# Interface mutants of a nanobody against a DUF306 protein

The target is a DUF306 domain-containing protein from Flavobacteriaceae.

Target sequence: MKTFGLLFSSLSLVISLSCNGNSNKKDSQNEQKNSSPQEQLSSDQENSQESLVDKKWKLTKLLGREVSELDSSAQRVFIQFSTQENRLSGNSGCNSFGGTYTLKQGNRFETSQLISTMMACENMEIEDQFIGVLQKADTYIINENTLQITKARMAPLAEFELEN

Starting nanobody, numbered sequentially along the chain: ELQLVESGGGLVQAGGSLTVSCAASGRISRIAASAWSRQAPGKERELVAGIYGQETRNYADTVKGRFTISRDNAKNTLYLQMNSLKPEDTAMYYCAALVLVDPENGIFDFYWGQGTQVTVSG

Here is the predicted structure of the unmutated complex.
Amino acid sequence: MKTFGLLFSSLSLVISLSCNGNSNKKDSQNEQKNSSPQEQLSSDQENSQESLVDKKWKLTKLLGREVSELDSSAQRVFIQFSTQENRLSGNSGCNSFGGTYTLKQGNRFETSQLISTMMACENMEIEDQFIGVLQKADTYIINENTLQITKARMAPLAEFELEN
Amino acid sequence: ELQLVESGGGLVQAGGSLTVSCAASGRISRIAASAWSRQAPGKERELVAGIYGQETRNYADTVKGRFTISRDNAKNTLYLQMNSLKPEDTAMYYCAALVLVDPENGIFDFYWGQGTQVTVSG
Repeated sequence: MKTFGLLFSSLSLVISLSCNGNSNKKDSQNEQKNSSPQEQLSSDQENSQESLVDKKWKLTKLLGREVSELDSSAQRVFIQFSTQENRLSGNSGCNSFGGTYTLKQGNRFETSQLISTMMACENMEIEDQFIGVLQKADTYIINENTLQITKARMAPLAEFELEN
Repeated sequence: ELQLVESGGGLVQAGGSLTVSCAASGRISRIAASAWSRQAPGKERELVAGIYGQETRNYADTVKGRFTISRDNAKNTLYLQMNSLKPEDTAMYYCAALVLVDPENGIFDFYWGQGTQVTVSG
């Protein structure tokens, strides 16, 4: 007879929210995760932010147009939201850029003014449009491996795919 | 390996002047842009002044004419001279640099210092 699985799992309730929804039930063997609405809201917000940060997001659409239909510089465009010092960085087609970001409730974000390299390229249209979109957007939406940024409830200003 | 360390912050009266410095140490490669930003309590970090390439300088409208950014390449030190200080200039001041980290692919990375506190009373 085997009994191995039982002995380690019982203590996990110290780190678990075993009493979620139990409302101080006397049976501590019941580790309920149903805590207050504050905990659920915080958990959902953390999962959304974890999906966004420390990942490289490569541009797939800009102002409703597919990257494949745009100047080849659009294929270099990407952004990354680093958790270290809340750094925002990436490439805008021609130049590298950096700044900071702030995440707010409701999947909102804001960016600082950016610093960038100052290379002049043959076609600066994509870079100008992307930087403008990035500083105008205030909301992000993530669905699996796609990221959309938008302003308020408008159509997405840019769309990205997770790059591995 | 690059480290940015700010210094020179402190308490100053409104109307006064202060210079903050940012020393770069460690492995220093090509720096394409350098900047000062600031963050006041409860506010977002904002860019104050930047140097792009060797000579191009930009300033936030709120500090134009009062602040001067400069760089001493021999000392790898970035400066921000702040004159006519106002209480709203109170903030943590951070230096930043955009540094070439992969010359083969032209990739730059963004570095911050730890910040230096400037407090303007009055």

The structures and binding effects described here, however plausible, are computed rather than measured.

## Nonpolar contacts and their neighbours in the CDRs

The first mutant is Y52W+L98M+F108L. In the starting binder, Tyr52 of CDR2 rests on target Met118, while Leu98 and Phe108 of CDR3 meet target Ser116 and Ser96, respectively. With these swaps, predicted affinity for the target falls. The mutant has no reliable placement, and the loss cannot be assigned to any one swap.

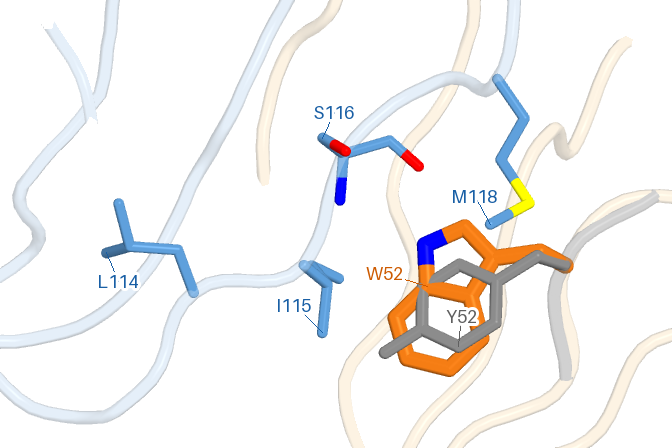
Y52W overlaid on the earlier pose near target Ile115, Ser116 and Met118, with the old side chain gray, the new one orange and target residues blue. In every panel, a dashed line is a polar contact in that particular model; the text counts only contacts that most of the models share.

A35I+L98Y+F110V changes binder Leu98 along with Ala35 of CDR1, which grazes target Ile115, and Phe110 of CDR3. The latter lies against target Gly98, Gly99 and Ile115 and makes a backbone hydrogen bond to target Arg87. Engineered into the incumbent (the best design so far), the swaps loosen predicted binding. No dependable pose emerges. Glycines leave a strand's surface flat and exposed, and valine may cover it less well than a ring.

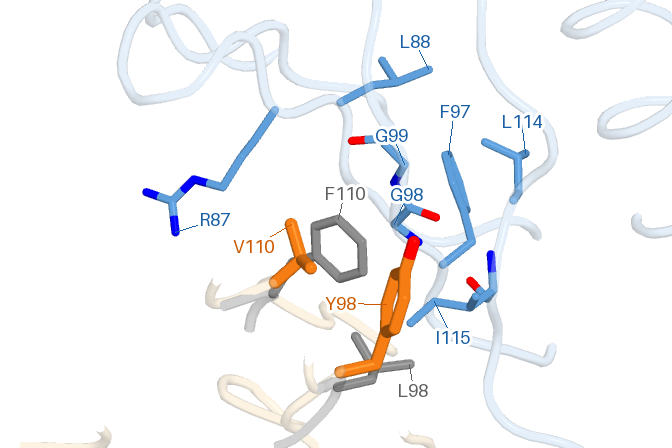
L98Y+F110V overlaid on the earlier pose near target Arg87, Gly98, Gly99 and Ile115.

A35W+L98S+F110E alters the same contacts with a bulky ring, a small polar group and an acid. With these installed, the nanobody is expected to be an inferior binder. Its placement is again uncertain. Burying a charge against the target's glycines and Ile115 is one plausible cost.

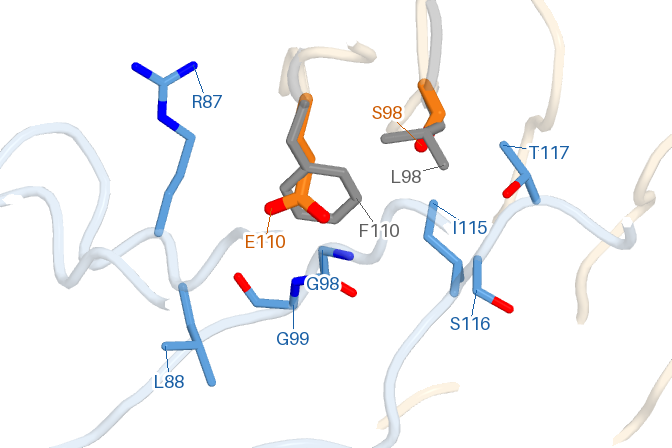
L98S+F110E overlaid on the earlier pose near target Gly98, Gly99, Ile115 and Ser116.

F110Y alone adds a hydroxyl to the binder ring covering those glycines. Predicted affinity for this mutant goes down. There is no trustworthy pose to inspect, but the starting arrangement may not accommodate the extra polar group.

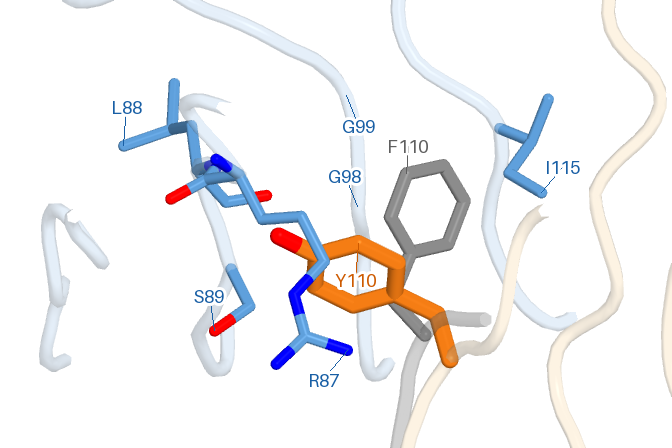
F110Y overlaid on the earlier pose near target Arg87, Gly98, Gly99 and Ile115.

T56I+N105R+F108Y replaces binder Thr56 in CDR2, which brushes target Met118, binder Asn105 in CDR3, which has no lasting contact, and the ring beside target Ser96. With these swaps, computed affinity falls. The complex is too uncertain to reveal a cause.

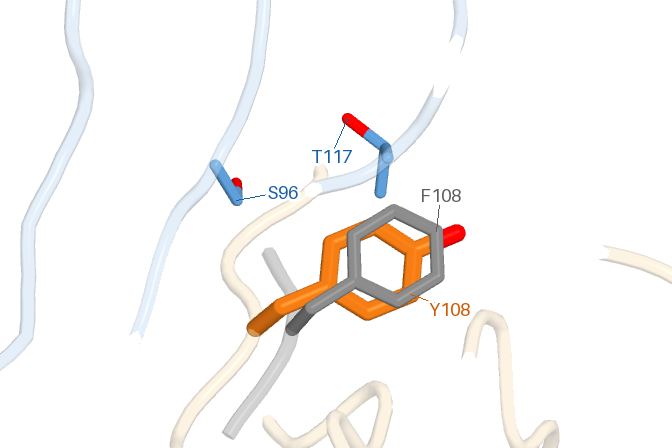
F108Y with target Ser96 and Thr117.

F108Y alone isolates the swap beside target Ser96. Engineered into the incumbent, it loosens modelled binding. No convincing pose is found, but the added hydroxyl is evidently enough to disfavor the starting design.

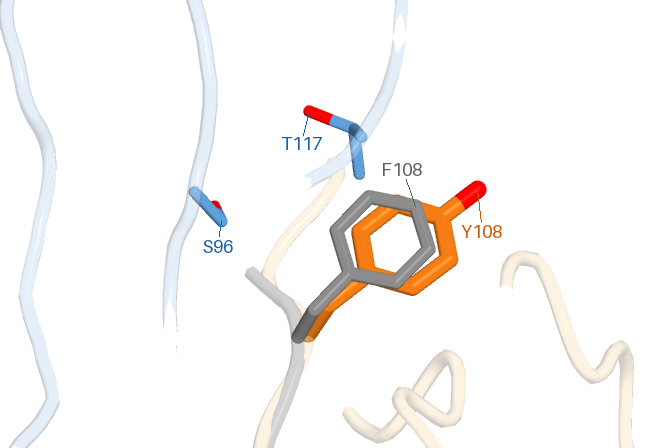
F108Y overlaid on the earlier pose near target Ser96 and Thr117.

G106L adds a side chain to a CDR3 glycine with no regular partner on the target. With it installed, the nanobody is predicted to be an inferior binder. Its position is unresolved. Glycine permits backbone shapes that leucine resists, so the loop may need that freedom.

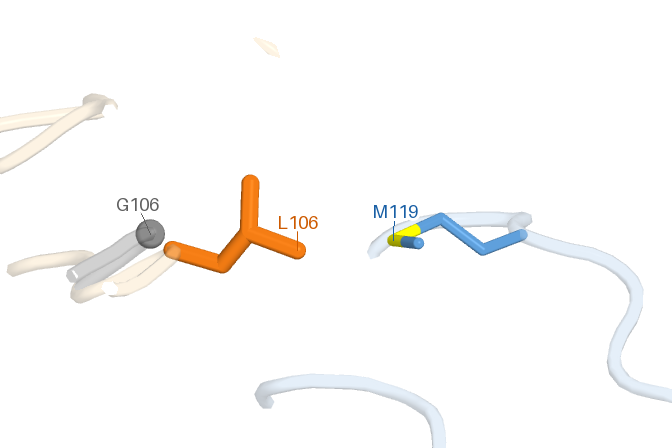
G106L with target Met119.

## Binder position 52 and the CDR3 face

Y52N+D109E shrinks the binder residue on target Met118 and lengthens a CDR3 acid that has no stable contact. Predicted affinity goes up, and this mutant becomes the incumbent. In a shifted pose, binder Asn52 still touches target Met118 and hydrogen-bonds to the backbone of target Thr117 and Met118. Binder Glu109 lies against target Arg87 and forms a salt bridge with it. A small amide probably suits the exposed loop backbone, while the extra methylene may bring the acid within reach of the arginine. Neither swap is tested alone.

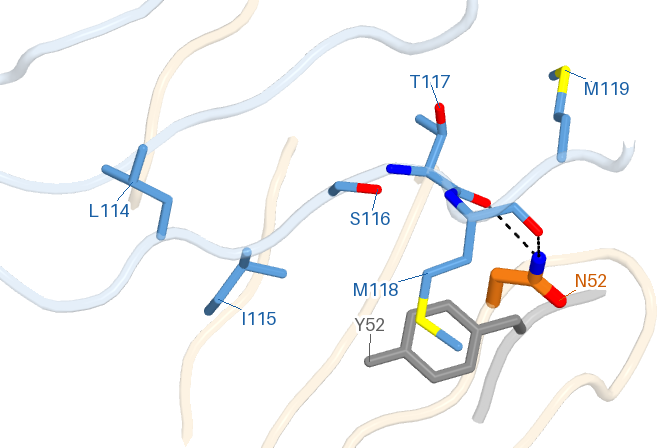
Y52N with target Ser116, Thr117, Met118 and Met119.

N105R+F108Y is built on this background. Binder Asn105 started without a partner, and binder Phe108 now contacts target Ser96 and Thr117, with a backbone hydrogen bond to target Ser89. With the pair, predicted affinity stays about where it was, and the incumbent is retained. The pose shifts, binder Arg105 gains a backbone hydrogen bond to target Lys56, and binder Tyr108 loses target Thr117 while keeping its other partners. The gain and loss may offset each other.

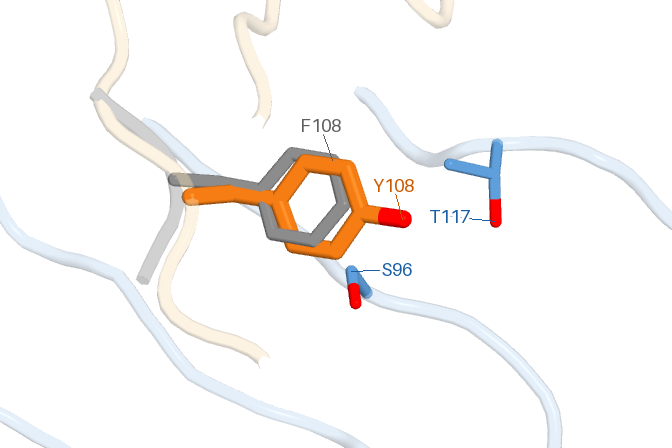
F108Y beside target Ser96 and Thr117.

F108L+F110H replaces that same phenylalanine and binder Phe110, which now reaches target Thr100 as well as the glycines and Ile115. Engineered into the incumbent, the pair greatly loosens predicted binding. No credible pose remains. Leucine lacks a flat face and histidine is smaller and more polar than phenylalanine, so either could cover the strands poorly.

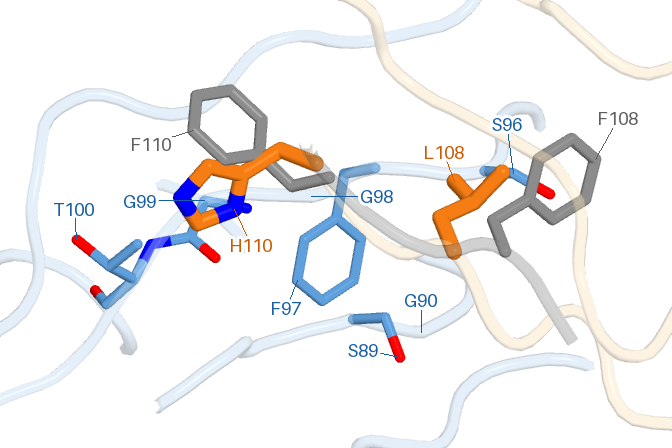
F108L+F110H overlaid on the earlier pose near target Ser96, Gly98, Gly99 and Thr100.

N52V+L98T+E109W changes the binder's amide at the target loop, its acid at target Arg87, and its Leu98, now nestled against target Phe97, Ile115 and Ser116. With these installed, the nanobody is expected to be a far inferior binder. It cannot be placed reliably. Valine cannot make the amide's hydrogen bonds, threonine offers less nonpolar surface, and tryptophan cannot form a salt bridge, so all three may contribute.

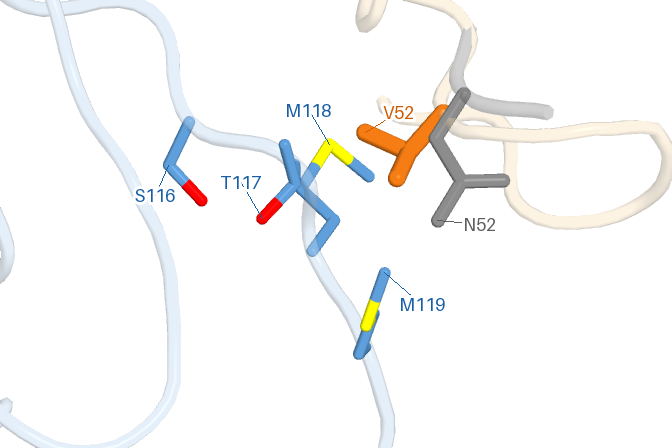
N52V overlaid on the earlier pose near target Thr117 and Met118.

## The target's strands and the interface margins

G53S+P103A+F110Y combines swaps at binder Gly53 in CDR2 and Pro103 in CDR3, neither in lasting contact, with a hydroxyl on the ring over the target's glycines. Predicted affinity goes up sharply, and all three swaps enter the incumbent. The pose shifts, yet binder Ser53 and Ala103 gain no partners and Tyr110 keeps those of the phenylalanine, so the contacts do not explain the gain. Since F110Y alone was unfavorable at the start, altered loop shapes or the earlier swaps may let tyrosine fit.

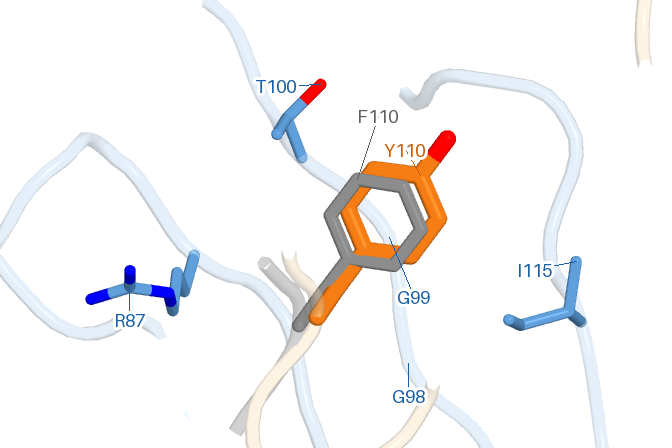
F110Y with target Arg87, Gly98, Gly99, Thr100 and Ile115.

L98H puts a polar ring where the binder's leucine meets target Phe97, Ile115 and Ser116. With this swap, computed affinity falls steeply. No well-defined complex results. This largely nonpolar site probably favors leucine's shape and greasiness, consistent with the losses in every earlier mutant that replaced it.

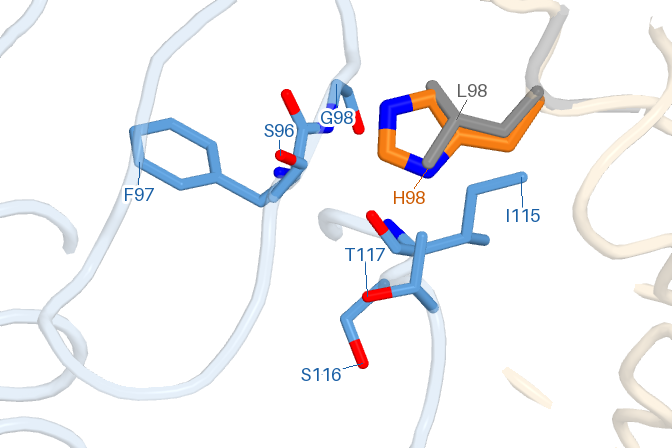
L98H overlaid on the earlier pose near target Phe97, Ile115 and Ser116.

N52F+Y110Q+Y111W replaces the binder's loop-binding amide, its ring over the glycines, and its Tyr111, which leans on target Arg87. Engineered into the incumbent, the swaps greatly loosen modelled binding. The nanobody adopts a different pose. Its Phe52 touches target Val14 and Ile115 and pairs backbones with target Ser116, its Gln110 contacts target Leu7 and hydrogen-bonds to that backbone, and its Trp111 has no consistent partner. The move suggests that the original interface has lost important anchors.

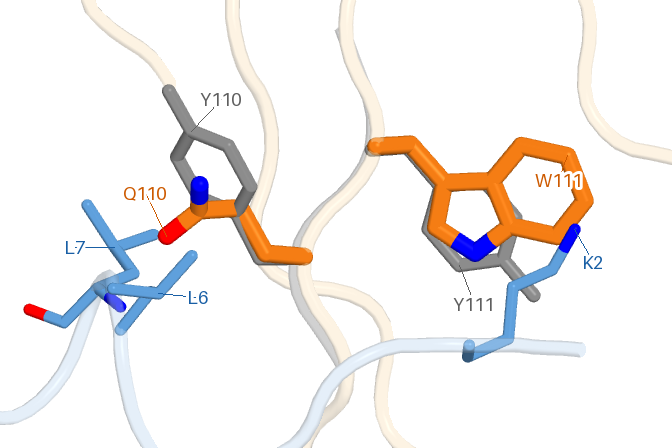
Y110Q+Y111W near target Lys2, Leu6 and Leu7, with the old binder overlaid on the new pose.

F108Y returns alone, at a binder ring that currently contacts target Ser96 and Thr117. With it installed, the nanobody is predicted to be a superior binder and becomes the incumbent. Tyrosine keeps the same partners, so no new contact accounts for the gain. The swap was unfavorable in the starting design and neutral alongside N105R after Y52N+D109E, which suggests that the hydroxyl suits this polar patch only in certain poses.

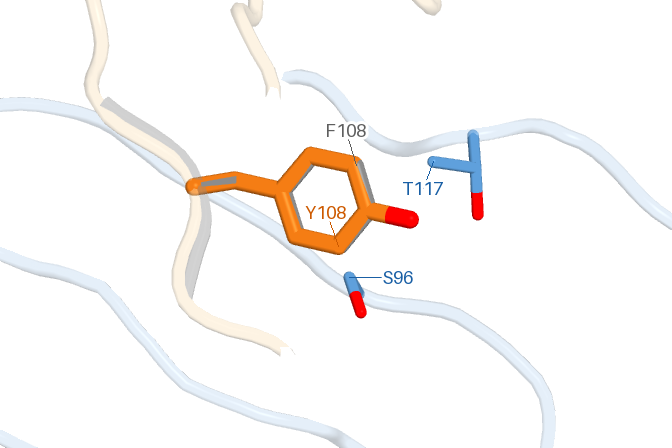
F108Y next to target Ser96 and Thr117.

N105R+G106L+Y110F alters binder Asn105, which skims target Phe78, and binder Gly106, which skims target Phe78 and Ser96. It also removes the hydroxyl from the ring spanning target Gly98 to Thr100. Predicted affinity goes down sharply, and the incumbent stands. In the shifted pose, binder Arg105 and Leu106 lack stable contacts and binder Phe110 no longer reaches target Thr100. Binder Ile107 also loses target Phe78, and binder Tyr108 loses target Thr117. These scattered losses suggest a displaced CDR3, though no single swap can be blamed.

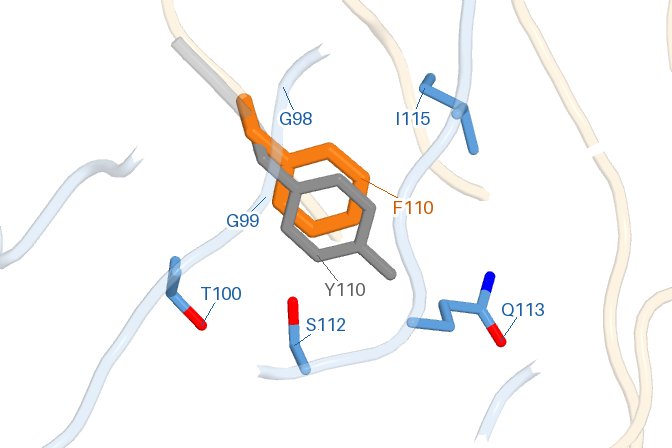
Y110F near target Gly98, Gly99, Thr100 and Ile115, with the old binder overlaid on the new pose.

## The interface as a whole

The best design carries Y52N+G53S+P103A+F108Y+D109E+F110Y. It is predicted to bind far better than the starting nanobody, through a confidently modelled interface.

Final sequence: ELQLVESGGGLVQAGGSLTVSCAASGRISRIAASAWSRQAPGKERELVAGINSQETRNYADTVKGRFTISRDNAKNTLYLQMNSLKPEDTAMYYCAALVLVDAENGIYEYYWGQGTQVTVSG

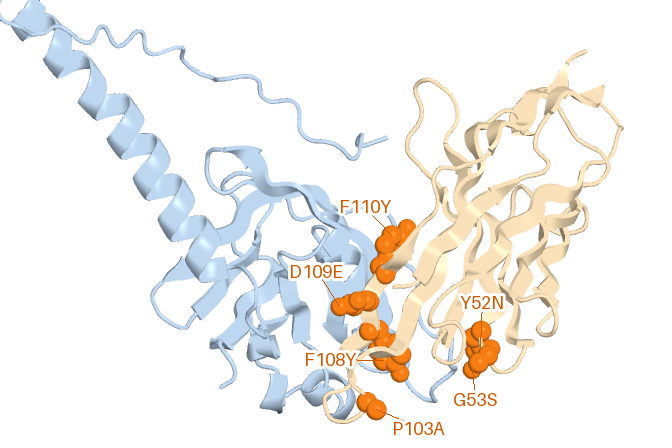
The final complex, with the target pale blue, the binder pale orange and side chains that differ from the start as orange spheres.

The predictions favor a binder that lays aromatic rings along the target's strands. Binder Tyr110 covers target Gly98, Gly99, Thr100 and Ile115, while binder Tyr108 meets target Ser96 and Thr117. Tyrosine is favored at these positions only in the later backgrounds. Binder Leu98 supplies an aliphatic contact with target Phe97 and Ile115, and binder Ile107 and framework Trp112 extend the interface to target Phe78 and Thr100, respectively.

The favored polar contacts, gained together, are a small amide at binder position 52 for the backbone of target Thr117 and Met118, and glutamate at binder position 109 for target Arg87, which binder Tyr111 also touches.

The predictions disfavor histidine at binder position 98, leucine in place of binder Gly106, and combinations that remove the ring at 108, shrink the residue at 110 or put a hydrophobic side chain at 52. They also suggest retesting a conservative swap once the pose has shifted.